The target is a STAS/SEC14 domain-containing protein from Chondromyces.

Target sequence: MSTAAAARPSSTTSSHRIDEGANDVHIGRHRVWRQPSDVVHLVIDGDISAQEILLIFEQYRLAAREHGYVLVIADASGLGTVSADARRALGGGSSIPMRGTVIHSTSFHARIIARLVAGVMSLFTPTDDHPVVFLPGEAEANAWINARRVSLSAVA

Starting minibinder: MPFLTDEDLEALSEEELDEILDKAFDLIRLLMAFYGPHKREAVDAFLRFSDDIRRRYRRLRRRRR

In silico complex, binder last:
């Protein structure tokens, strides 16, 4: 089947040269872009649906196809409701070679949420190649992702 | 609960607390899609934490009336 004309053309090569997020993909109200091309940035704005999860995962797969892995940095300051259908769609992510996810938020509510989630996750810390962390701000999140990228390059 | 202070809880209305706990639950379920074998345990732990947080919140509100 060679009808891949619906795939985004390699005109997105500018995403490898443009570091300002000029290639933002809007998925509903959410913004997604890759910078560098192995790191998916996600800004969540409102509720997130099953269809939106699947589209976001396609961005993860694009990065993984190019690099063999994907890292995710997500700003959850605007996170709304995650429907039951959306939660089921998240199961499709288990096949994606994700090697690090950081979630951050500037809102008071999101920082409380992050503490609760981190507390639970610390009891069931994953031992695999996909650490997930919650950090209070963008600067700390960027530092974590950069350190993770360096770590992955050294092991390659 | 070691993750939330009395000050944190006192800053929240009951509706805000419920929303926060619902969102935290959604995020835990999201993350547990990647962990598989621990999903039930993590969900159960969070439900226990949530109950404890709600009880502590109600006690704080009774002191203030």
């Amino acid at each position: 089947m060679s009808t891949a004309a619906a795939a985004r053309p390699s005109s997105t090569t500018s995403s490898h040269r443009i570091d300002e997020g000029a290639n933002d993909v809007h998925i509903g109200r959410h913004r997604v872009w890759r910078q560098p091309s192995d790191v998916v940035h996600l800004v969540i704005d409102g509720d997130i649906s099953a269809q939106e999860i699947l589209l976001i995962f396609e961005q993860y797969r694009l990065a993984a196809r190019e690099h063999g892995y994907v890292l995710v940095i997500a700003d959850a300051s605007g996170l709304g409701t995650v429907s039951a259908d959306a939660r089921r769609a998240l199961g499709g992510g288990s096949s994606i070679p994700m090697r690090g996810t950081v979630i951050h938020s500037t809102s008071f509510h999101a920082r409380i949420i992050a503490r609760l989630v981190a507390g639970v996750m610390s009891l069931f810390t994953p031992t695999d190649d996909h650490p997930v962390v919650f950090l209070p701000g963008e600067a700390e999140a960027n530092a974590w992702i950069n350190a993770r990228r360096v770590s992955l390059s050294a092991v390659a | 609960m070691p993750f939330l202070t009395d000050e944190d809880l006192e800053a929240l209305s009951e509706e805000e607390l419920d929303e926060i706990l619902d969102k935290a639950f959604d995020l835990i379920r999201l993350l547990m899609a990647f962990y598989g074998p621990h999903k039930r345990e993590a969900v159960d732990a969070f439900l226990r934490f949530s109950d404890d947080i709600r009880r502590r919140y109600r006690r704080l509100r009774r002191r203030r009336r």

All structures and outcomes here are computed predictions about the interface, not measurements.

## Variant 1

The binder takes three swaps: K to N at position 23, F to Y at 34 and Y to R at 35. On the target, the lysine hydrogen-bonds to the L79 backbone and touches I113, the phenylalanine meets G93, M98 and H130, and the tyrosine meets M121 and P126.

Predicted affinity falls sharply, and the starting design stays. No reliable binding arrangement emerges, so no single swap can be blamed.

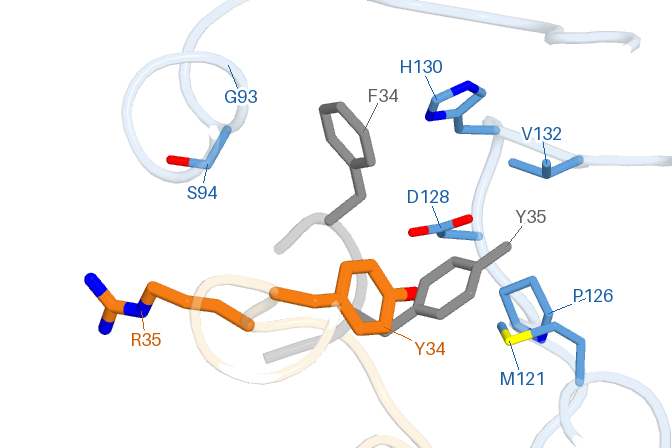
F to Y at position 34 and Y to R at 35, overlaid on the earlier pose, with old side chains gray, new ones orange and target residues, including G93, M121 and H130, blue. Dashes in these pictures mark polar contacts in a single prediction; only those that persist from model to model count as bonds in the text.

## Variant 2

The swaps are F to L at position 3, K to R at 23 and I to L at 28. The loop phenylalanine touches target G119. In helix 2, the lysine contacts target L79 and I113, and the isoleucine V117 and V120.

This variant ranks far higher and becomes the best design so far. The contacts persist, while binder L3 adds target L116 and binder A24 adds I113. Better hydrophobic fit may contribute, but the swaps cannot be credited separately.

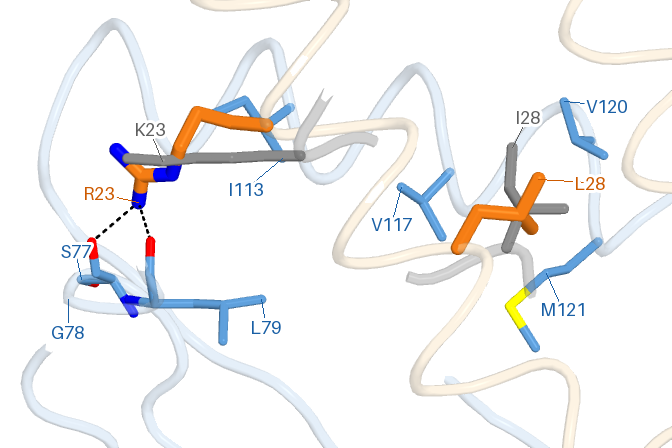
K to R at position 23 and I to L at 28, near target L79, I113, V117 and V120.

## Variant 3

Helix 2 takes E to K at position 16, D to E at 26 and F to V at 34. The glutamate touches target H109, the aspartate grazes L79 through V82, and the phenylalanine lies against M98 and H130.

The calculation strongly disfavors the set. Valine keeps target M98 but loses H130, while the other two positions change little. Removing the large ring is a plausible cause, though not an isolated one.

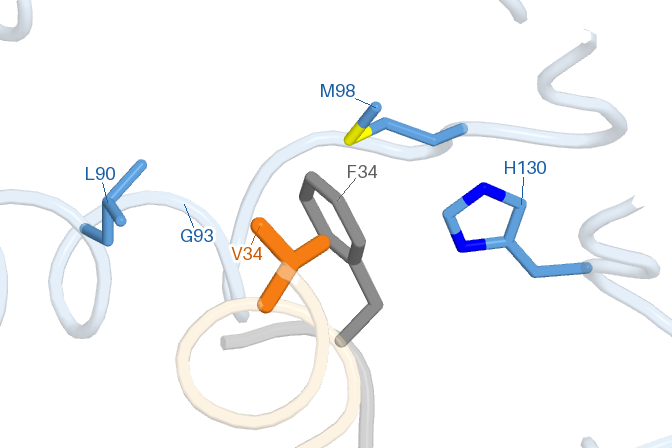
F to V at position 34, near target M98 and H130.

## Variant 4

The swap is R to Q at position 23, where arginine hydrogen-bonds to the target's L79 backbone and rests on I113.

Predicted affinity falls. Glutamine retains the packing but loses the hydrogen bond, perhaps because it has less reach.

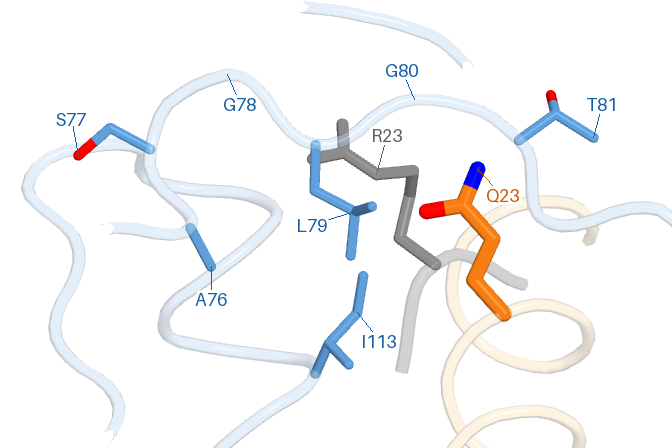
R to Q at position 23, near target L79, G80 and I113.

## Variant 5

In helix 3, A to P at position 42 replaces an alanine that sits against target F124.

The variant ranks lower. Proline still touches F124, but binder H38 no longer does. Binder L28 gains target M121 and binder Y35 gains a hydrogen bond to the H130 backbone, yet proline's tendency to disrupt helices may outweigh both.

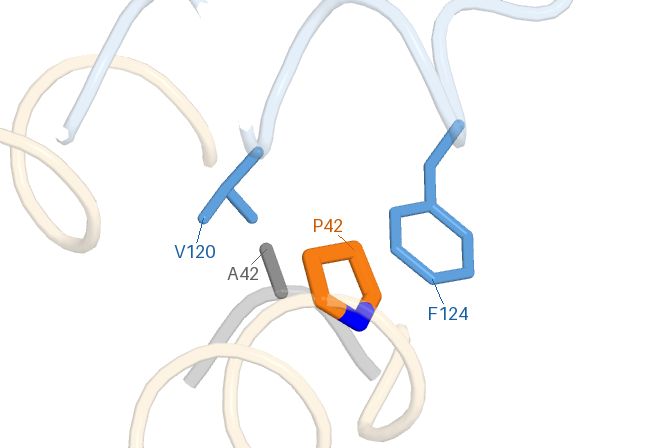
A to P at position 42, near target V120 and F124.

## Variant 6

Here the swap is R to V at position 29, in helix 2. The arginine lies against target R87, another positive side chain.

Predicted affinity rises sharply, making this the best design so far. Valine keeps the R87 contact without the charge, which probably relieves repulsion. Nearby, binder D26 settles against target T81 and V82 and hydrogen-bonds to the V82 backbone.

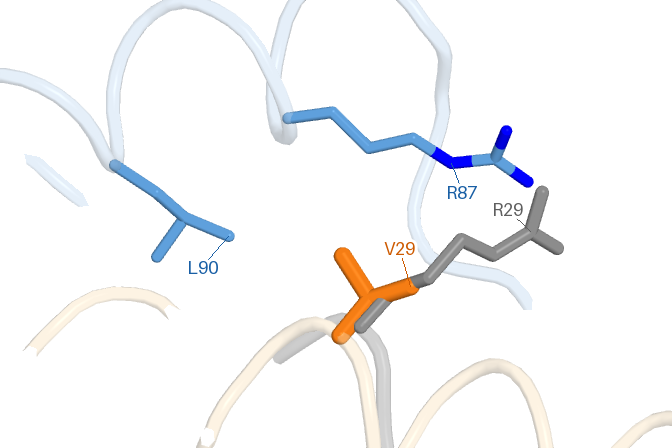
R to V at position 29, near target R87 and L90.

## Variant 7

This combines R to H at position 23, L to A at 30 and Y to S at 35. The arginine now hydrogen-bonds to target G80 and T81 and touches I113. The leucine meets target I48, L79, V82 and L90. The loop tyrosine hydrogen-bonds to target H130 and touches M121, T125 and V132.

The combination ranks far lower. Histidine keeps only target I113, alanine only L90, and serine hardly reaches the target. Binder D26 also loses its contacts. The smaller side chains probably give up too much packing and hydrogen bonding between them.

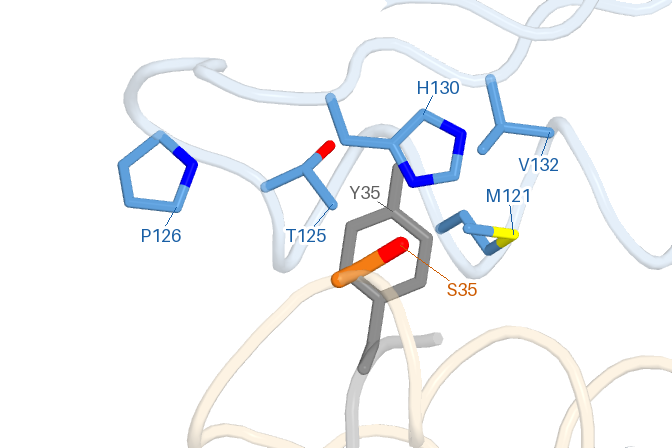
Y to S at position 35, near target M121, T125 and H130.

## Variant 8

The swaps are I to L at position 20, R to K at 23 and L to Y at 31. On the target, the isoleucine touches H109, I112 and I113, the arginine G80, T81 and I113, and the leucine M121 and V132.

Together they are expected to hurt badly. The binder cannot be placed with confidence, so its new contacts are unknown. Tyrosine might crowd a hydrophobic site, but either other swap could matter too.

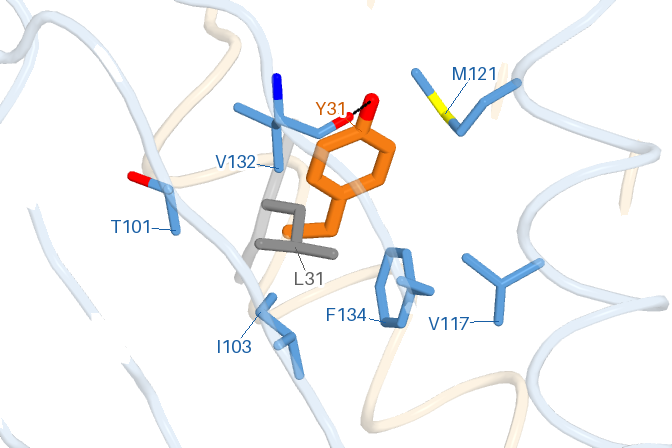
L to Y at position 31, near target M121, V132 and F134.

## Variant 9

D to N at position 26 neutralizes a side chain that touches target T81 and V82 and hydrogen-bonds to the V82 backbone.

The ranking hardly moves, and aspartate stays. Asparagine keeps the hydrogen bond while leaning on target G80 and T81, suggesting that the negative charge is dispensable.

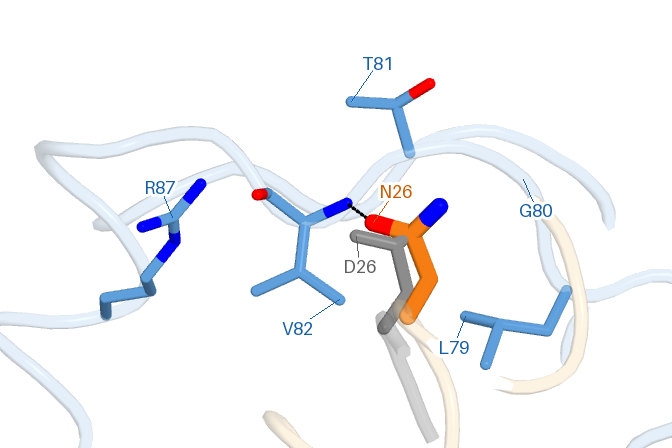
D to N at position 26, near target G80, T81 and V82.

## Variant 10

At the end of helix 2 comes F to L at position 34. The ring currently contacts target F57, Y60, G93, M98 and H130.

The calculation disfavors this swap. Leucine reaches only M98, and binder L30 loses target L79 and V82. Hydrophobic character alone seems insufficient in a site that accommodates a broad ring.

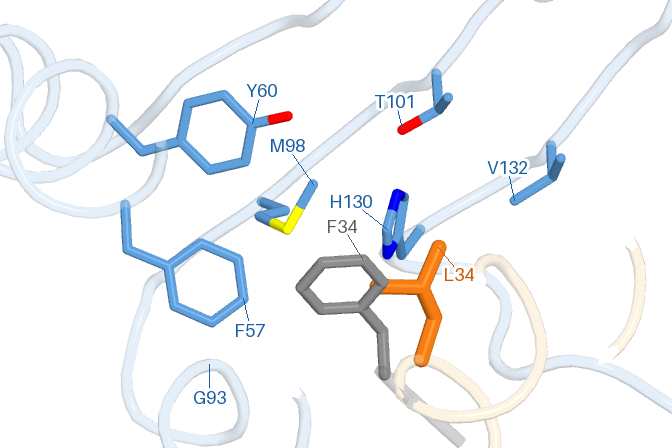
F to L at position 34, near target F57, Y60, M98 and H130.

## Variant 11

A to S at position 33 adds a hydroxyl to a helix 2 residue resting on target L90.

Predicted affinity drops. Serine still touches L90, but binder L30 loses target L79 and V82, and binder L31 loses V132. A polar group probably suits this greasy surface less well, and serine is also a poorer helix former.

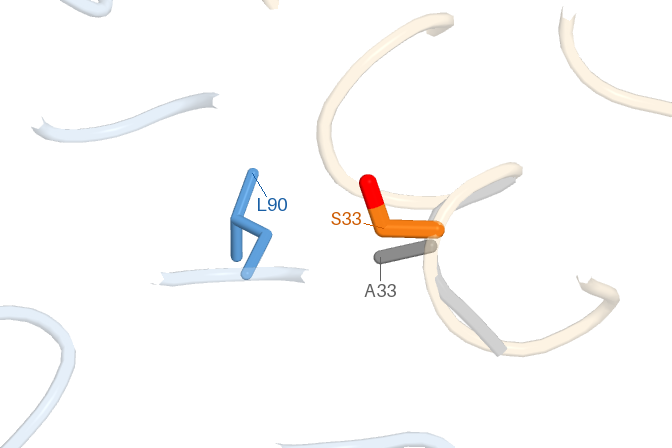
A to S at position 33, beside target L90.

## Variant 12

In the N-terminal loop, L to V at position 4 shortens a side chain touching target I112 and L116.

The variant ranks about level and is not carried forward. Valine keeps only L116 and binder R23 loses target I113, but binder D8 picks up I112, which may compensate.

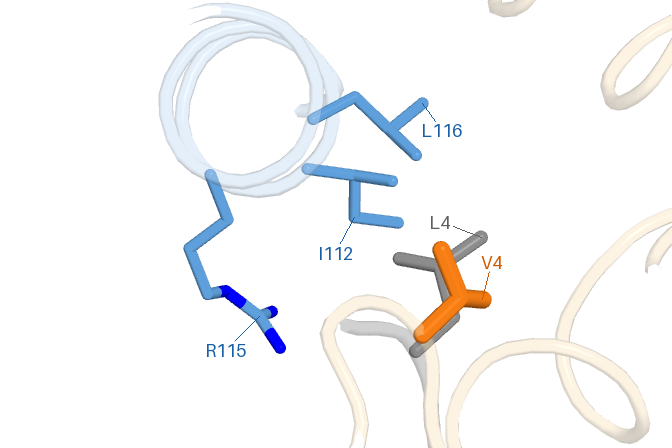
L to V at position 4, near target I112 and L116.

## Variant 13

Helix 2 takes R to S at position 23, A to M at 24 and A to V at 33. The arginine contacts target G80, T81 and I113, the first alanine I113 and L116, and the second L90.

This set is heavily disfavored by the calculation, with no trustworthy model of the complex. Lost reach at position 23 and crowding at the alanine sites are both possible explanations.

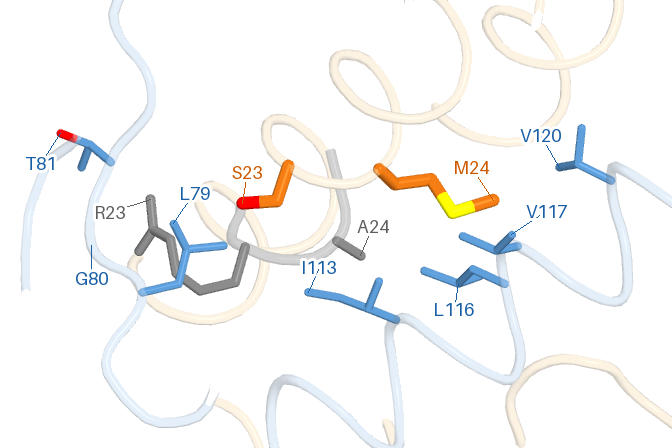
A to M at position 24 and R to S at 23, near target G80, I113 and L116.

## Variant 14

I to F at position 20 puts a ring where isoleucine nestles against target H109, I112 and I113.

Predicted affinity falls steeply. Despite its size, phenylalanine only brushes H109 and I113. Binder D8 loses its salt bridge to target R115, and binder E16 loses H109, although binder L31 gains I103 and F134. The ring may fit poorly and displace this end of the binder.

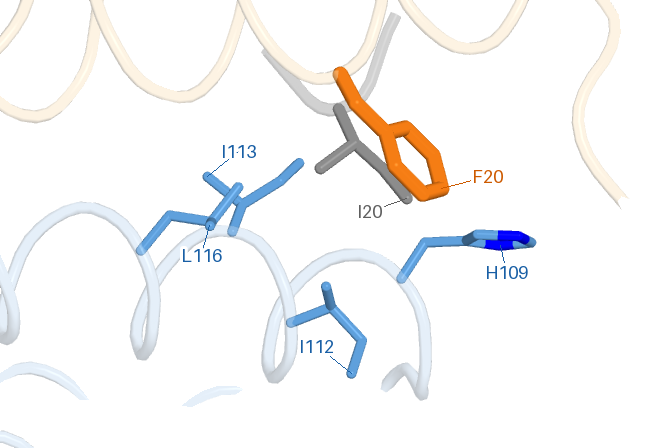
I to F at position 20, near target H109, I112 and I113.

## Variant 15

S to T at position 13 alters a loop residue with no persistent target contact.

Predicted affinity is essentially unchanged, and serine stays. Threonine makes no lasting contact either, so its extra methyl group probably has little to act on.

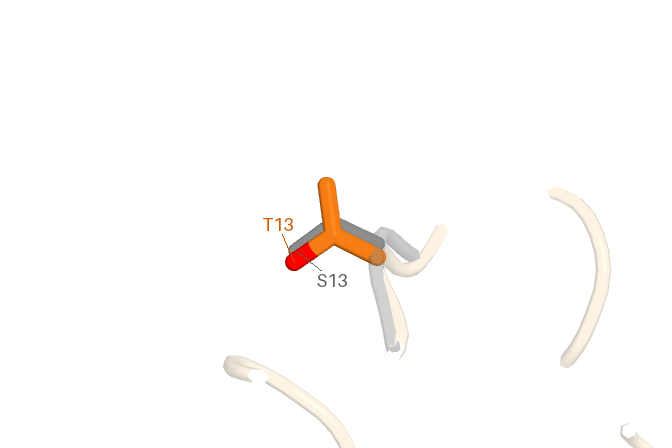
S to T at position 13, with no target residue close enough to show.

## Variant 16

In helix 1, the swap is D to N at position 8. The aspartate forms a salt bridge with target R115.

The change is expected to hurt. Asparagine loses the bridge and merely skims target F108, while the distant binder Y35 loses its hydrogen bonds to target H130. Charge appears to matter here, unlike at position 26.

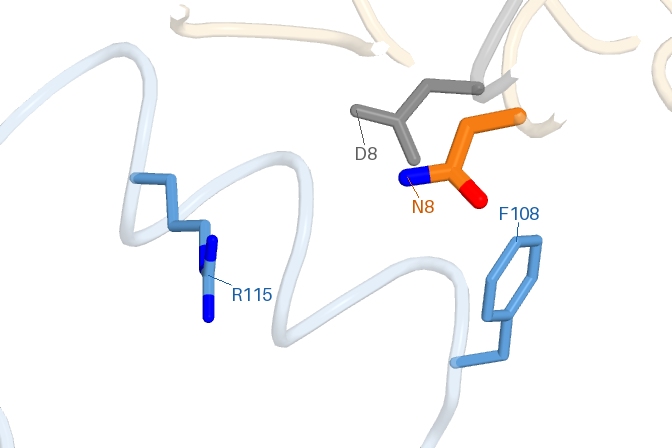
D to N at position 8, near target F108 and R115.

## Variant 17

L to I at position 27 moves the branch point of a helix 2 side chain lying against target L79 and V117.

The variant ranks much lower. Isoleucine trades target L79 for F134. Binder L28, L30 and L31 lose target V117, V82 and M121 respectively, though the latter two leucines gain I103. Branching next to the backbone probably upsets the fit along this helix.

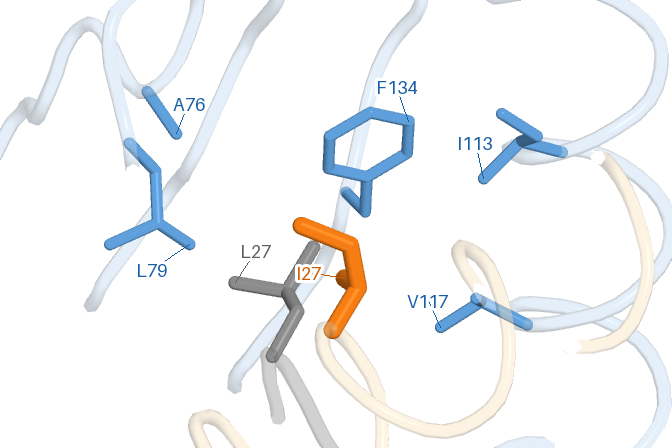
L to I at position 27, near target L79, V117 and F134.

## Variant 18

The swaps are D to E at position 8, R to K at 23 and F to E at 49. The aspartate pairs with target R115, the arginine contacts G80, T81 and I113, and the helix 3 phenylalanine covers V120 and L123.

Predicted affinity declines. Binder E8 preserves the salt bridge, but K23 lacks arginine's hydrogen bonds and E49 has no stable contact. Either loss could contribute.

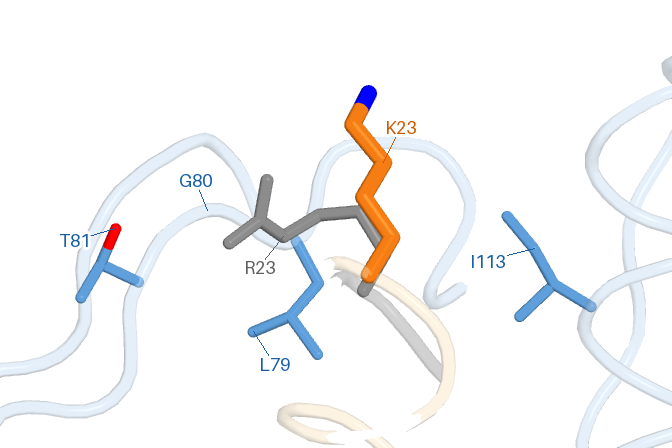
R to K at position 23, near target G80, T81 and I113.

## What the predictions favor

The best design overall is variant 6, which ranks far above the start. It carries F to L at position 3, K to R at 23, I to L at 28 and R to V at 29.

Final sequence: MPLLTDEDLEALSEEELDEILDRAFDLLVLLMAFYGPHKREAVDAFLRFSDDIRRRYRRLRRRRR

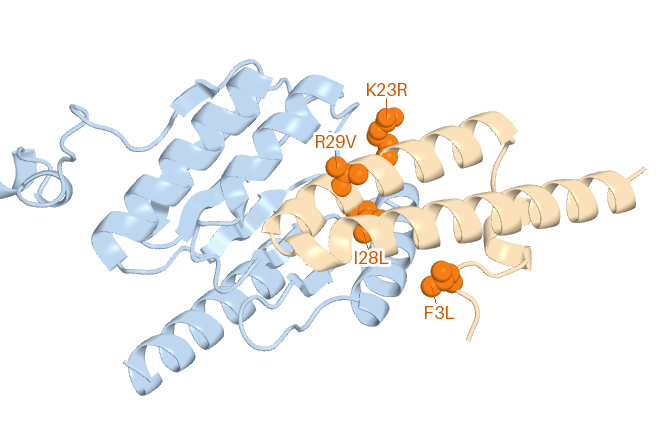
The final complex, with the target pale blue, the binder pale orange and side chains that differ from the start as orange spheres.

Binder helix 2 carries most of the modelled interface, and the predictions favor specific hydrophobic shapes along it: isoleucine at 20, leucine at 27, alanine at 33 and phenylalanine at 34. Binder L3, A24, L28, L30, L31, Y35 and F49 extend the packing, though these positions change only in combinations.

The favored polar residues on the binder are an acid at 8 facing target R115, a long hydrogen-bond donor such as arginine at 23, and aspartate or asparagine at 26 for the target's V82 backbone. Position 29 does better with neutral valine, while 4 and 13 tolerate the conservative swaps tried.

The predictions argue against positive charge beside target R87. Elsewhere on the binder, they disfavor a ring at 20, isoleucine at 27, a hydroxyl at 33, a smaller side chain at 34 and proline at 42.